# Side-chain changes in an antibody Fv modelled against a DUF3253 protein

The target is a DUF3253 domain-containing protein from *Fodinicurvata*, possibly one domain of it: MSREAPEPEKQNTALSEDGLDPLAETILELLRDAEPGKTITPTDAARTYAATRPEAKKSRELWRRYLPAARQQALFLARRGDITIYRRGVPQDPHAPVKGLIRLGLASPQS

The starting binder is an antibody Fv: VH: EVQLVESGGGLVKPGGSLKLSCTASGFTFSDFYMSWVRQTPEKRLEWVAFIGRSGNEKYYPDTVKGRFTISRDNAENTLYLQMSSLKSEDTAIYYCARPLLRAFRYWGLGTTLTVSS VL: DIQMTQSPSSLSASLGGRVTITCKASQDITNSLAWYQHKPGKGPRLLIHYAILLLPGIPSRFSGSGSGRDYSFSISNLEPEDVATYYCLQSYSGYSFGAGTKLELK

Folding the sequences together gives this model.
């Protein structure tokens, strides 16, 4: 009888005490760690999240697959009031369509 | 600025207990996961404990599970590590750490625990 | 438990030179790897996370690469302030540090 090889260690469970999508959690962690008043882009979040995925070894462009999801999670967070979406430095209404290049910041201003 | 200040280290006999504290300032403490990491006399770094933002989720390596308890008081901006059944192998500098995406982003200067007869 | 085998344990290099440190994981850790600099009397300093992502304010002469089980960290244009001990950390399952690499200048 052949013995099965030991199973590899399982990946850490994601901590999401709010029930947030892991990509939304990535956005918040990046913003909370940033210097006060700094913003990030959906691309920053997508690239960071893609680096955590098993599929990352198959493609260095994996983040492109996550970019639409990063924008959707940013809208979700903005509608909750957790973040503000900016276009050219101007806060955007998260309940209206938001097009073009955007940046994300924490909703509570850092002084 | 982010500041993490550990305290409560000292000399304890094997089998003893000690509680470490870490006071945080310069950020909204309740927004962050927190962790304890130690450095042994041999200069090896070892993760000790990890706690969720609300204090409800707690994680430990097998080496300390059942002997150490991480906790936090968000109203007092303080992280704790209750240690019991201490062994000589627990001798180390204990660091309070604030994680970022599962890496340890900010560290205090540490507090030293010595477990010796 | 995931073991991290860090090599070399120590090395000596000249100012302006380049060094490379490696970490090998006992299993695929899917880029869940960080690099730290540690100097006496201070807490460790996070340089790189997710194998390749530099933290804000970290000079570009620091770099990371690798995937799967095999990861590398390089410092180019070595400066005196780079004298330190360097550690890798896996965070795929629990947390495990490499044993460290002590960097000295010739």
């Amino acid at each position: 009888m052949s013995r099965e090889a030991p199973e590899p260690e399982k990946q850490n469970t994601a901590l999401s005490e709010d029930g947030l999508d892991p990509l939304a959690e990535t956005i918040l962690e990046l913003l909370r760690d940033a210097e006060p008043g700094k913003t990030i882009t959906p691309t920053d979040a997508a690239r960071t999240y893609a680096a955590t995925r098993p599929e990352a070894k198959k493609s260095r462009e994996l983040w492109r697959r996550y970019l639409p999801a990063a924008r959707q999670q940013a809208l979700f967070l903005a509608r909750r009031g957790d973040i503000t979406i900016y276009r050219r430095g101007v806060p955007q209404d998260p309940h209206a369509p938001v097009k073009g290049l955007i940046r994300l910041g924490l909703a509570s201003p850092q002084s | 600025e982010v500041q993490l200040v550990e305290s409560g280290g000292g000399l304890v006999k094997p089998g003893g207990s000690l509680k470490l504290s870490c006071t945080a300032s310069g950020f909204t403490f309740s927004d962050f996961y927190m962790s304890w990491v130690r450095q042994t006399p041999e200069k090896r770094l070892e993760w000790v404990a990890f706690i969720g933002r609300s204090g409800n989720e707690k994680y430990y390596p097998d080496t300390v599970k059942g002997r150490f308890t991480i906790s936090r008081d968000n109203a007092e901006n303080t992280l704790y590590l209750q240690m019991s059944s201490l062994k000589s192998e627990d001798t180390a500098i204990y660091y309070c750490a604030r994680p970022l995406l599962r890496a340890f982003r900010y560290w205090g200067l540490g507090t030293t625990l010595t477990v010796s007869s | 438990d995931i073991q991290m085998t860090q090599s070399p344990s120590s090395l000596s290099a000249s100012l302006g030179g380049r060094v490379t440190i490696t970490c090998k994981a006992s299993q695929d850790i899917t880029n869940s790897l960080a690099w730290y600099q540690h100097k006496p009397g201070k807490g460790p300093r996070l340089l790189i996370h997710y194998a390749i992502l530099l933290l804000p304010g970290i000079p570009s002469r620091f770099s990371g690469s690798g995937s799967g089980r095999d990861y590398s960290f390089s410092i180019s244009n070595l400066e005196p302030e780079d004298v330190a001990t360097y550690y890798c950390l896996q965070s795929y399952s629990g947390y495990s540090f490499g044993a460290g690499t002590k960097l000295e200048l010739k």

In the starting model, the heavy chain meets a target helix bearing Glu25, Glu29, Arg32 and Asp33. The light chain reaches a second patch, from target Thr48 to Lys57, and both chains touch the target's N-terminal stretch. Numbering is sequential along each chain and follows no antibody scheme. All structures and binding outcomes here come from computation, and none has been measured. Each design makes one change to the current lead, which is initially the starting Fv.

## Contacts with the N-terminal stretch and Asp33

The first design, heavy-chain Phe50Ser, replaces a CDR-H2 ring that rests against target Leu15. According to the prediction, it makes the binder much worse at holding the target. The variant cannot be placed with confidence, so its contacts are unknown. Serine is small and polar, and probably leaves a gap where the ring offered leucine a hydrophobic surface.

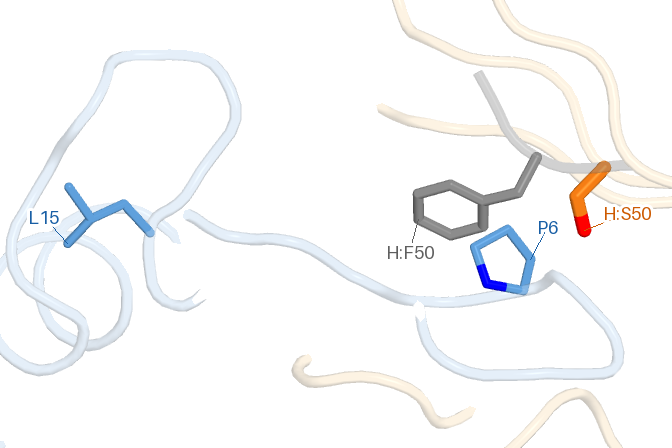
Heavy-chain Phe50Ser with target Pro6 and Leu15, showing the old side chain in gray, the new one in orange and target residues in blue. These views use one predicted model apiece and draw its polar contacts as dashes; the text counts only contacts that most of the models share.

Heavy-chain Arg105Gln alters a CDR-H3 residue that lies against target Asp33 and forms a salt bridge with it. All told, this variant is expected to bind far more weakly. No reliable pose emerges. Glutamine can donate hydrogen bonds but is neutral, which suggests that the positive charge matters.

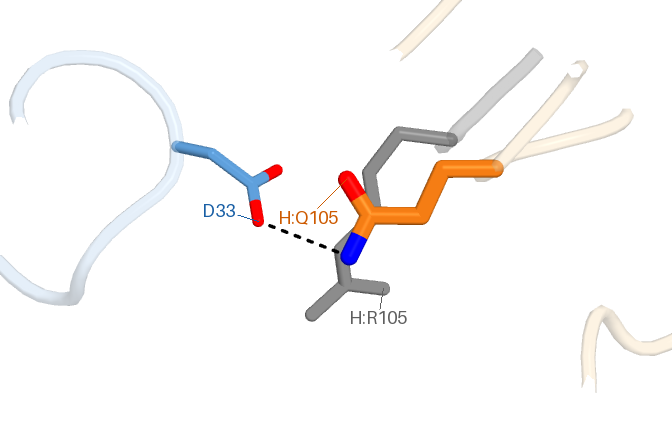
Heavy-chain Arg105Gln with target Asp33.

Heavy-chain Arg105Ile puts a branched hydrocarbon in place of the same partner of target Asp33. Against the current lead, predicted binding is much weaker, again without a dependable pose. Since neither a polar nor a hydrophobic replacement serves, arginine's charge and reach are the likely requirement.

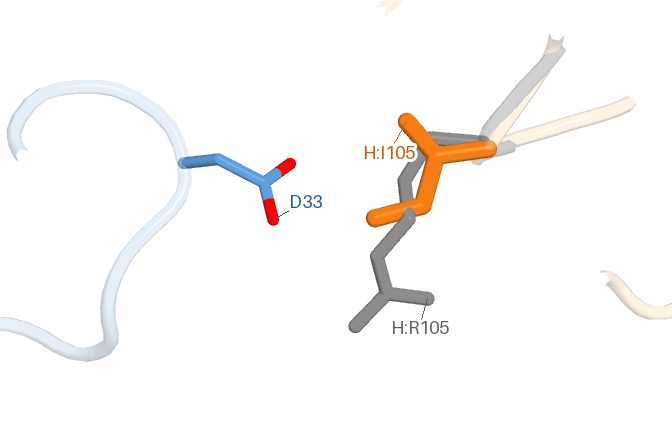
Heavy-chain Arg105Ile, laid onto the earlier design's pose, with target Asp33.

The binder is next altered by light-chain Ser91Gly, at a CDR-L3 residue whose backbone hydrogen-bonds to target Asn12. Its predicted grip is thereby greatly loosened, and its placement becomes uncertain. Glycine retains the backbone groups needed for that bond, so the cause may instead be added flexibility in the loop.

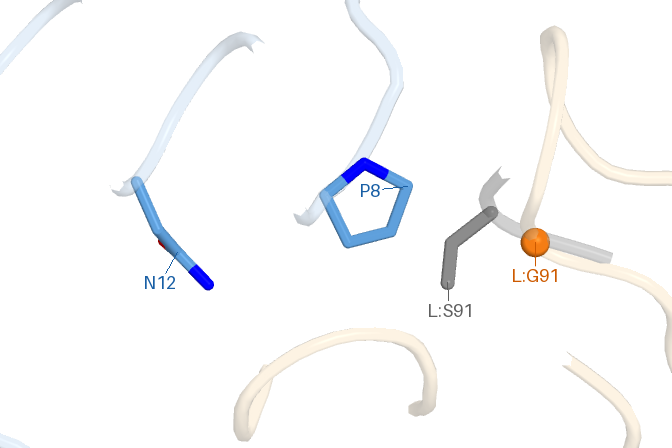
Light-chain Ser91Gly with target Pro8 and Asn12.

## CDR-H1 and target Arg32

Heavy-chain Asp31Tyr replaces a residue that both touches target Arg32 and forms a salt bridge with it. According to the prediction, the binder becomes better at holding the target, and this design becomes the current lead. Tyrosine still packs against Arg32, although the salt bridge is gone, as is a hydrogen bond from heavy-chain Arg102 to the backbone of target Thr13. A broad aromatic face may suit the flat guanidinium group better than an exposed charge pair does.

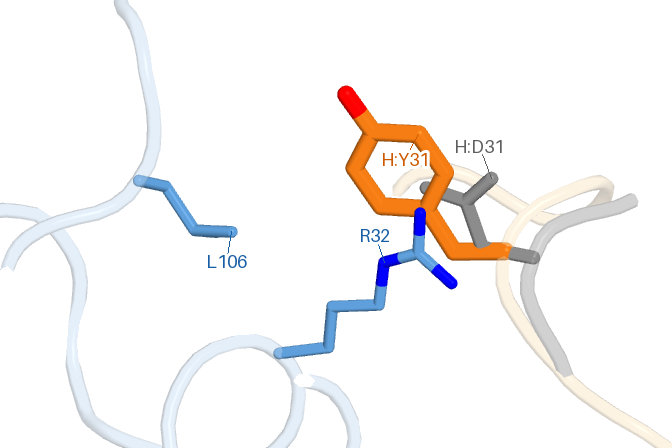
Heavy-chain Asp31Tyr with target Arg32 and Leu106.

Heavy-chain Phe32Lys changes the neighbouring ring, which also leans on target Arg32. All told, the variant is predicted to bind far more weakly, and the model settles on no trustworthy pose. Lysine plausibly costs twice, removing a flat packing surface and bringing a positive charge close to the arginine.

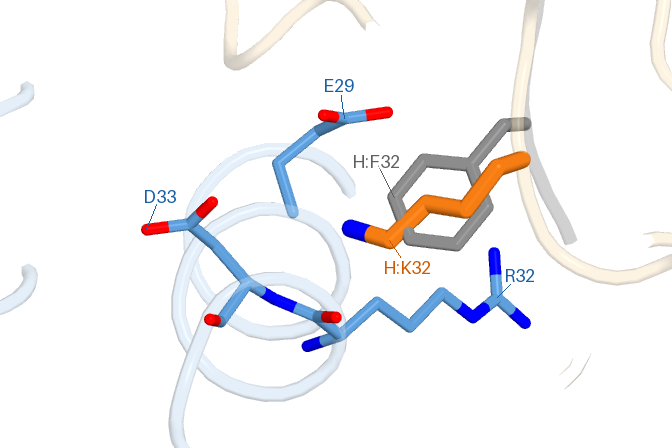
Heavy-chain Phe32Lys with target Glu29, Arg32 and Asp33.

Heavy-chain Tyr31Ile exchanges the newly introduced ring against target Arg32 for an aliphatic side chain. Relative to the current lead, computed binding is much weaker. Isoleucine still touches Arg32, while heavy-chain Arg53 gains a salt bridge to target Glu17 and heavy-chain Arg102 loses contact with target Asn12. These contacts hardly explain so large a drop, but the result suggests that tyrosine supplies more than hydrophobicity.

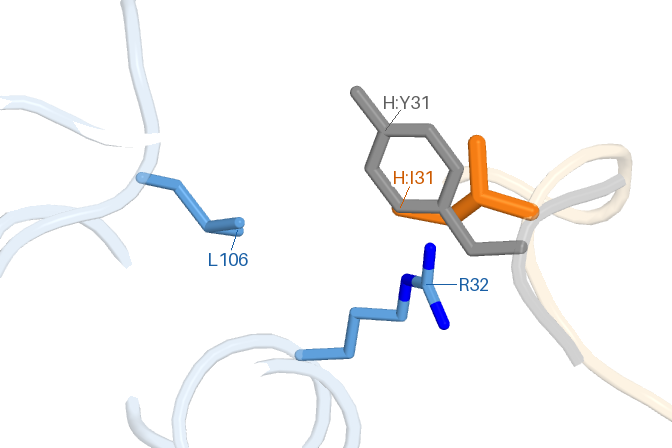
Heavy-chain Tyr31Ile with target Arg32 and Leu106.

## Heavy-chain loops along the Glu25–Asp33 helix

The binder is altered by heavy-chain Pro99Met, at a CDR-H3 position with no consistent target contact. Its modelled grip is thereby tightened, and the change joins Tyr31 in the current lead. Methionine only grazes target Glu29, but heavy-chain Tyr33 now packs against target Glu17 and Glu29. The benefit is probably indirect, with the removal of proline's backbone constraint letting nearby residues settle differently.

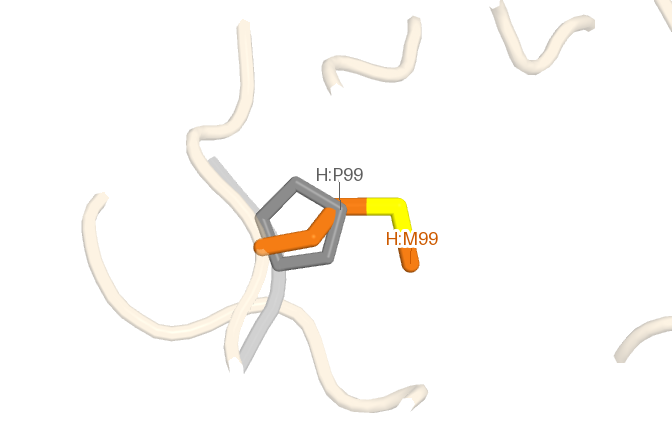
Heavy-chain Pro99Met, with no target residue close enough to be drawn.

Heavy-chain Phe32His replaces a ring that now contacts both target Arg32 and Asp33. According to the prediction, the binder is no better or worse at holding the target, so phenylalanine stays. Histidine keeps only the Arg32 contact, and heavy-chain Tyr33 lets go of target Glu17. Taken with the lysine result, this suggests that a flat, largely neutral ring is sufficient.

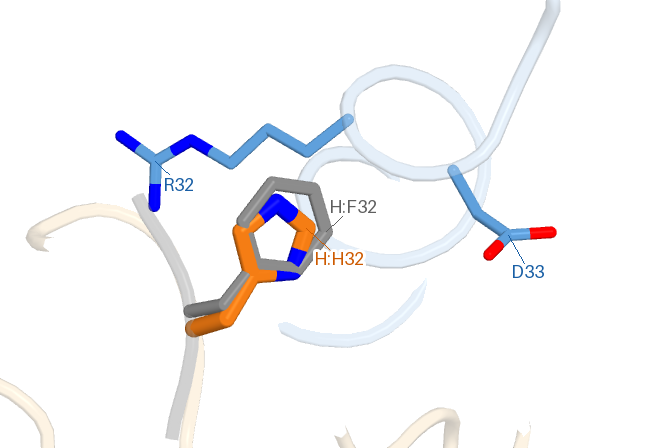
Heavy-chain Phe32His with target Arg32 and Asp33.

Heavy-chain Arg53Tyr changes a CDR-H2 residue that forms a salt bridge with target Glu25, packs against Glu17 and hydrogen-bonds to it through the backbone. The arginine also sits near the like-charged target Arg32. All told, the variant is expected to bind more weakly.

Tyrosine keeps the Glu17 packing and hydrogen-bonds to Glu25, but the pose shifts and heavy-chain Tyr33 loses its contacts with target Glu17, Glu25 and Glu29. Heavy-chain Tyr59 gains contact with target Pro6, and light-chain Asp28 pairs with target Lys57. On balance, charge pairing in this acidic patch seems worth more than relief from repulsion by Arg32.

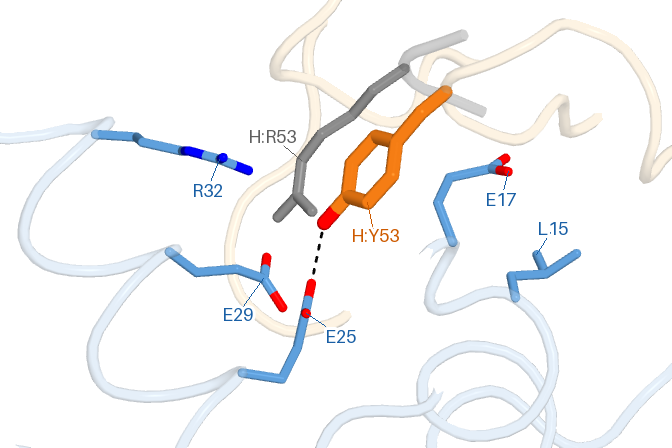
Heavy-chain Arg53Tyr with target Leu15, Glu17, Glu25, Glu29 and Arg32.

## The light chain and the Thr48–Lys57 patch

Light-chain Tyr50Arg replaces a CDR-L2 ring lying against target Ala51 and Thr52. Compared with the current lead, predicted binding is stronger, and the change is carried forward with Tyr31 and Met99. Arginine keeps that packing, extends it to target Thr48, and hydrogen-bonds to Thr52 and the Thr48 backbone. Its long stem and hydrogen-bond donors appear well suited to these small, uncharged helical residues.

The pose also shifts, so the gain may not be purely local. Heavy-chain Tyr33 leaves target Leu15 and Glu17, while heavy-chain Tyr59 meets target Pro6, heavy-chain Arg102 meets target Glu9, and light-chain Asp28 forms a salt bridge with target Lys57.

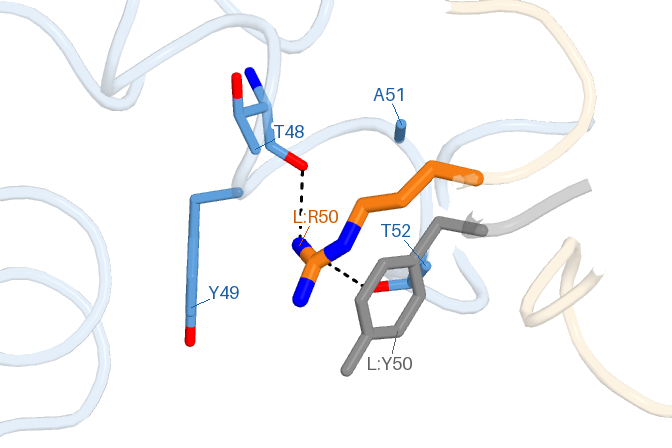
Light-chain Tyr50Arg with target Thr48, Tyr49, Ala51 and Thr52.

The binder is altered by light-chain Thr30Leu, where the CDR-L1 threonine only brushes target Ala51 and Thr52. Its predicted grip stays about as it was, and the change is not kept. Leucine reaches target Pro54, but the pose moves and the heavy-chain contacts with target Pro6 and Glu9 disappear. The gain and losses may simply cancel.

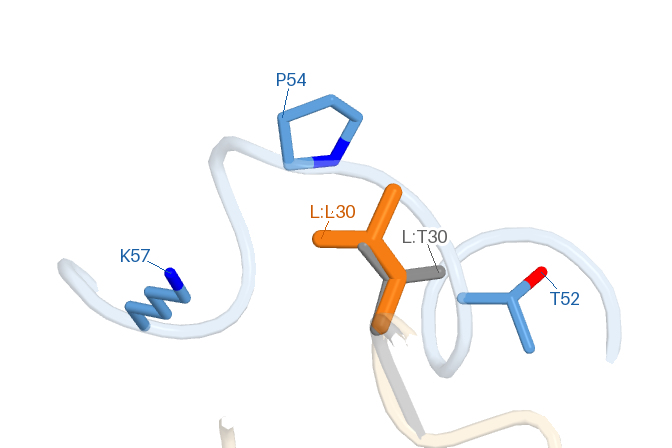
Light-chain Thr30Leu with target Thr52, Pro54 and Lys57.

## Around target Glu9, Glu17 and Glu29

Heavy-chain Asn56Arg changes a CDR-H2 residue in marginal contact with target Glu17. According to the prediction, the binder holds the target about equally well, and the current lead stands. The new residue hydrogen-bonds to Glu17 through its backbone without forming a salt bridge, and the heavy-chain contacts with target Pro6 and Glu9 lapse. Merely placing a positive charge near an acid appears insufficient.

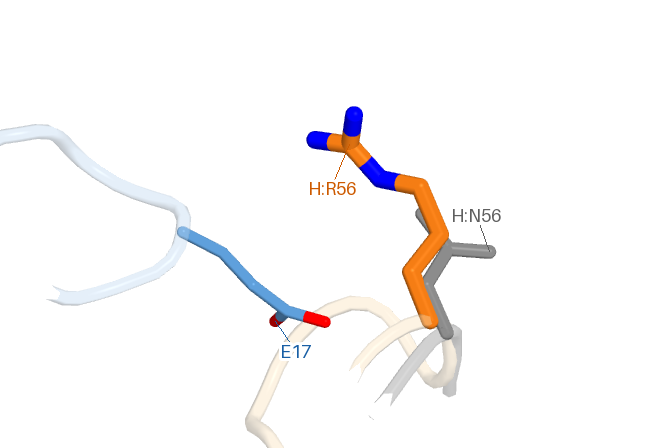
Heavy-chain Asn56Arg with target Glu17.

Light-chain Ser91Lys revisits a serine that, in the current lead, has no persistent target contact. All told, the variant is predicted to bind much as before and is not adopted. Lysine engages target Glu9 through packing, a salt bridge and a backbone-to-backbone hydrogen bond. Light-chain Ser32 and Arg50 also engage Glu9, and heavy-chain Tyr33 regains target Glu17. Heavy-chain Arg102 loses Glu9, however, so the glutamate may just be trading partners.

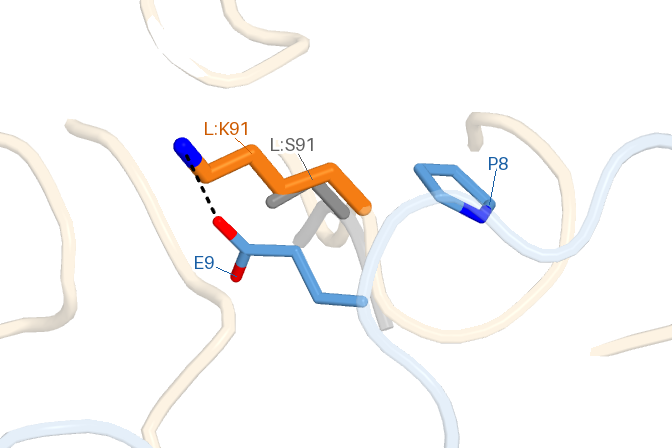
Light-chain Ser91Lys with target Pro8 and Glu9.

Heavy-chain Leu101Pro replaces a CDR-H3 leucine that nestles against target Thr26, Glu29 and Leu30 and hydrogen-bonds to Glu29 through its backbone. Against the current lead, computed binding is far weaker. The binder adopts a different pose, with proline touching target Leu28 and Glu29. Proline has neither a backbone NH nor leucine's reach, so it probably forfeits both the hydrogen bond and the fit against the helix.

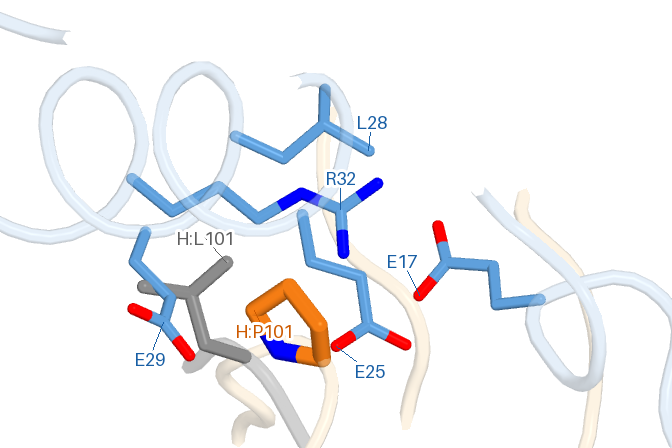
Heavy-chain Leu101Pro, with the old binder laid onto the new pose, alongside target Glu17, Glu25, Leu28, Glu29 and Arg32.

The binder is altered by light-chain Ser91Ala, again at the serine without a steady target partner. Its modelled grip is essentially unchanged, and serine is retained. Alanine just skims target Gln11, while heavy-chain Arg102 loses its packing against target Glu9. The tolerance of both alanine and lysine fits the idea that glycine's flexibility was the problem, although glycine was tried on an earlier background with different contacts.

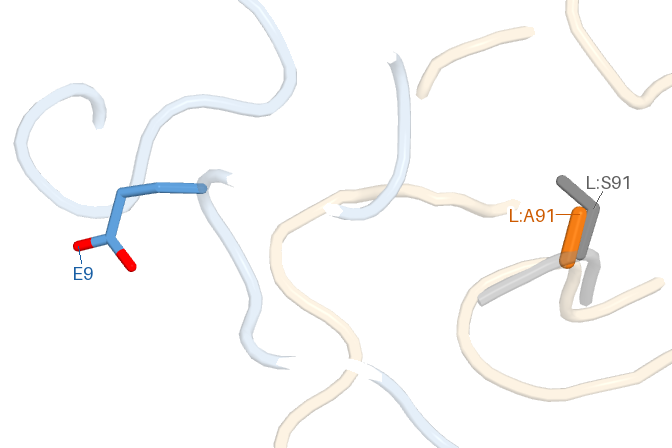
Light-chain Ser91Ala with target Glu9.

## The resulting interface

The best design combines heavy-chain Asp31Tyr + Pro99Met with light-chain Tyr50Arg. It is predicted to bind far better than the starting Fv, and its interface is modelled with confidence.

Its sequence is: VH: EVQLVESGGGLVKPGGSLKLSCTASGFTFSYFYMSWVRQTPEKRLEWVAFIGRSGNEKYYPDTVKGRFTISRDNAENTLYLQMSSLKSEDTAIYYCARMLLRAFRYWGLGTTLTVSS VL: DIQMTQSPSSLSASLGGRVTITCKASQDITNSLAWYQHKPGKGPRLLIHRAILLLPGIPSRFSGSGSGRDYSFSISNLEPEDVATYYCLQSYSGYSFGAGTKLELK

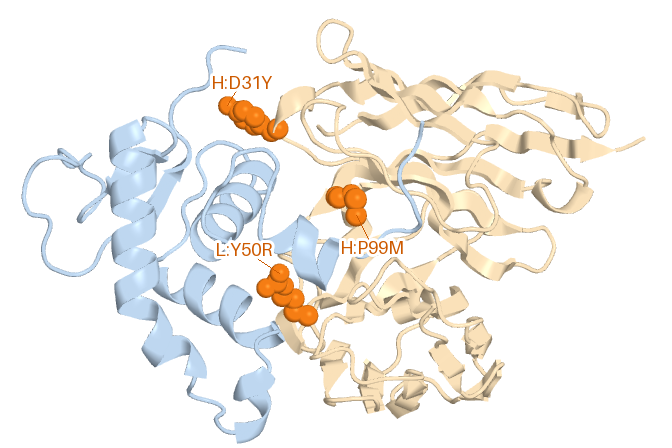
The whole final complex, with the target in pale blue, the binder in pale orange and side chains that differ from the start as orange spheres.

The predictions favor a binder anchored on the target's Glu25–Asp33 helix. That means heavy-chain arginines at 53 and 105 to pair with target Glu25 and Asp33, and leucine at heavy-chain 101, with its backbone free to hydrogen-bond to target Glu29. Against target Arg32 they favor rings: tyrosine at heavy-chain 31 and phenylalanine or histidine at 32. Behind this surface, methionine is preferred to proline at heavy-chain 99. On the second patch, they favor arginine at light-chain 50, which both packs against and hydrogen-bonds to target Thr48 and Thr52.

The predictions argue against neutralising either heavy-chain arginine, and against isoleucine at heavy-chain 31, lysine at 32 or proline at 101. Serine at heavy-chain 50 and glycine at light-chain 91 are also disfavored, though each was tried only in the starting Fv. Extra contacts from light-chain 30 and 91 or heavy-chain 56 bring no predicted advantage, and in each case come with losses elsewhere.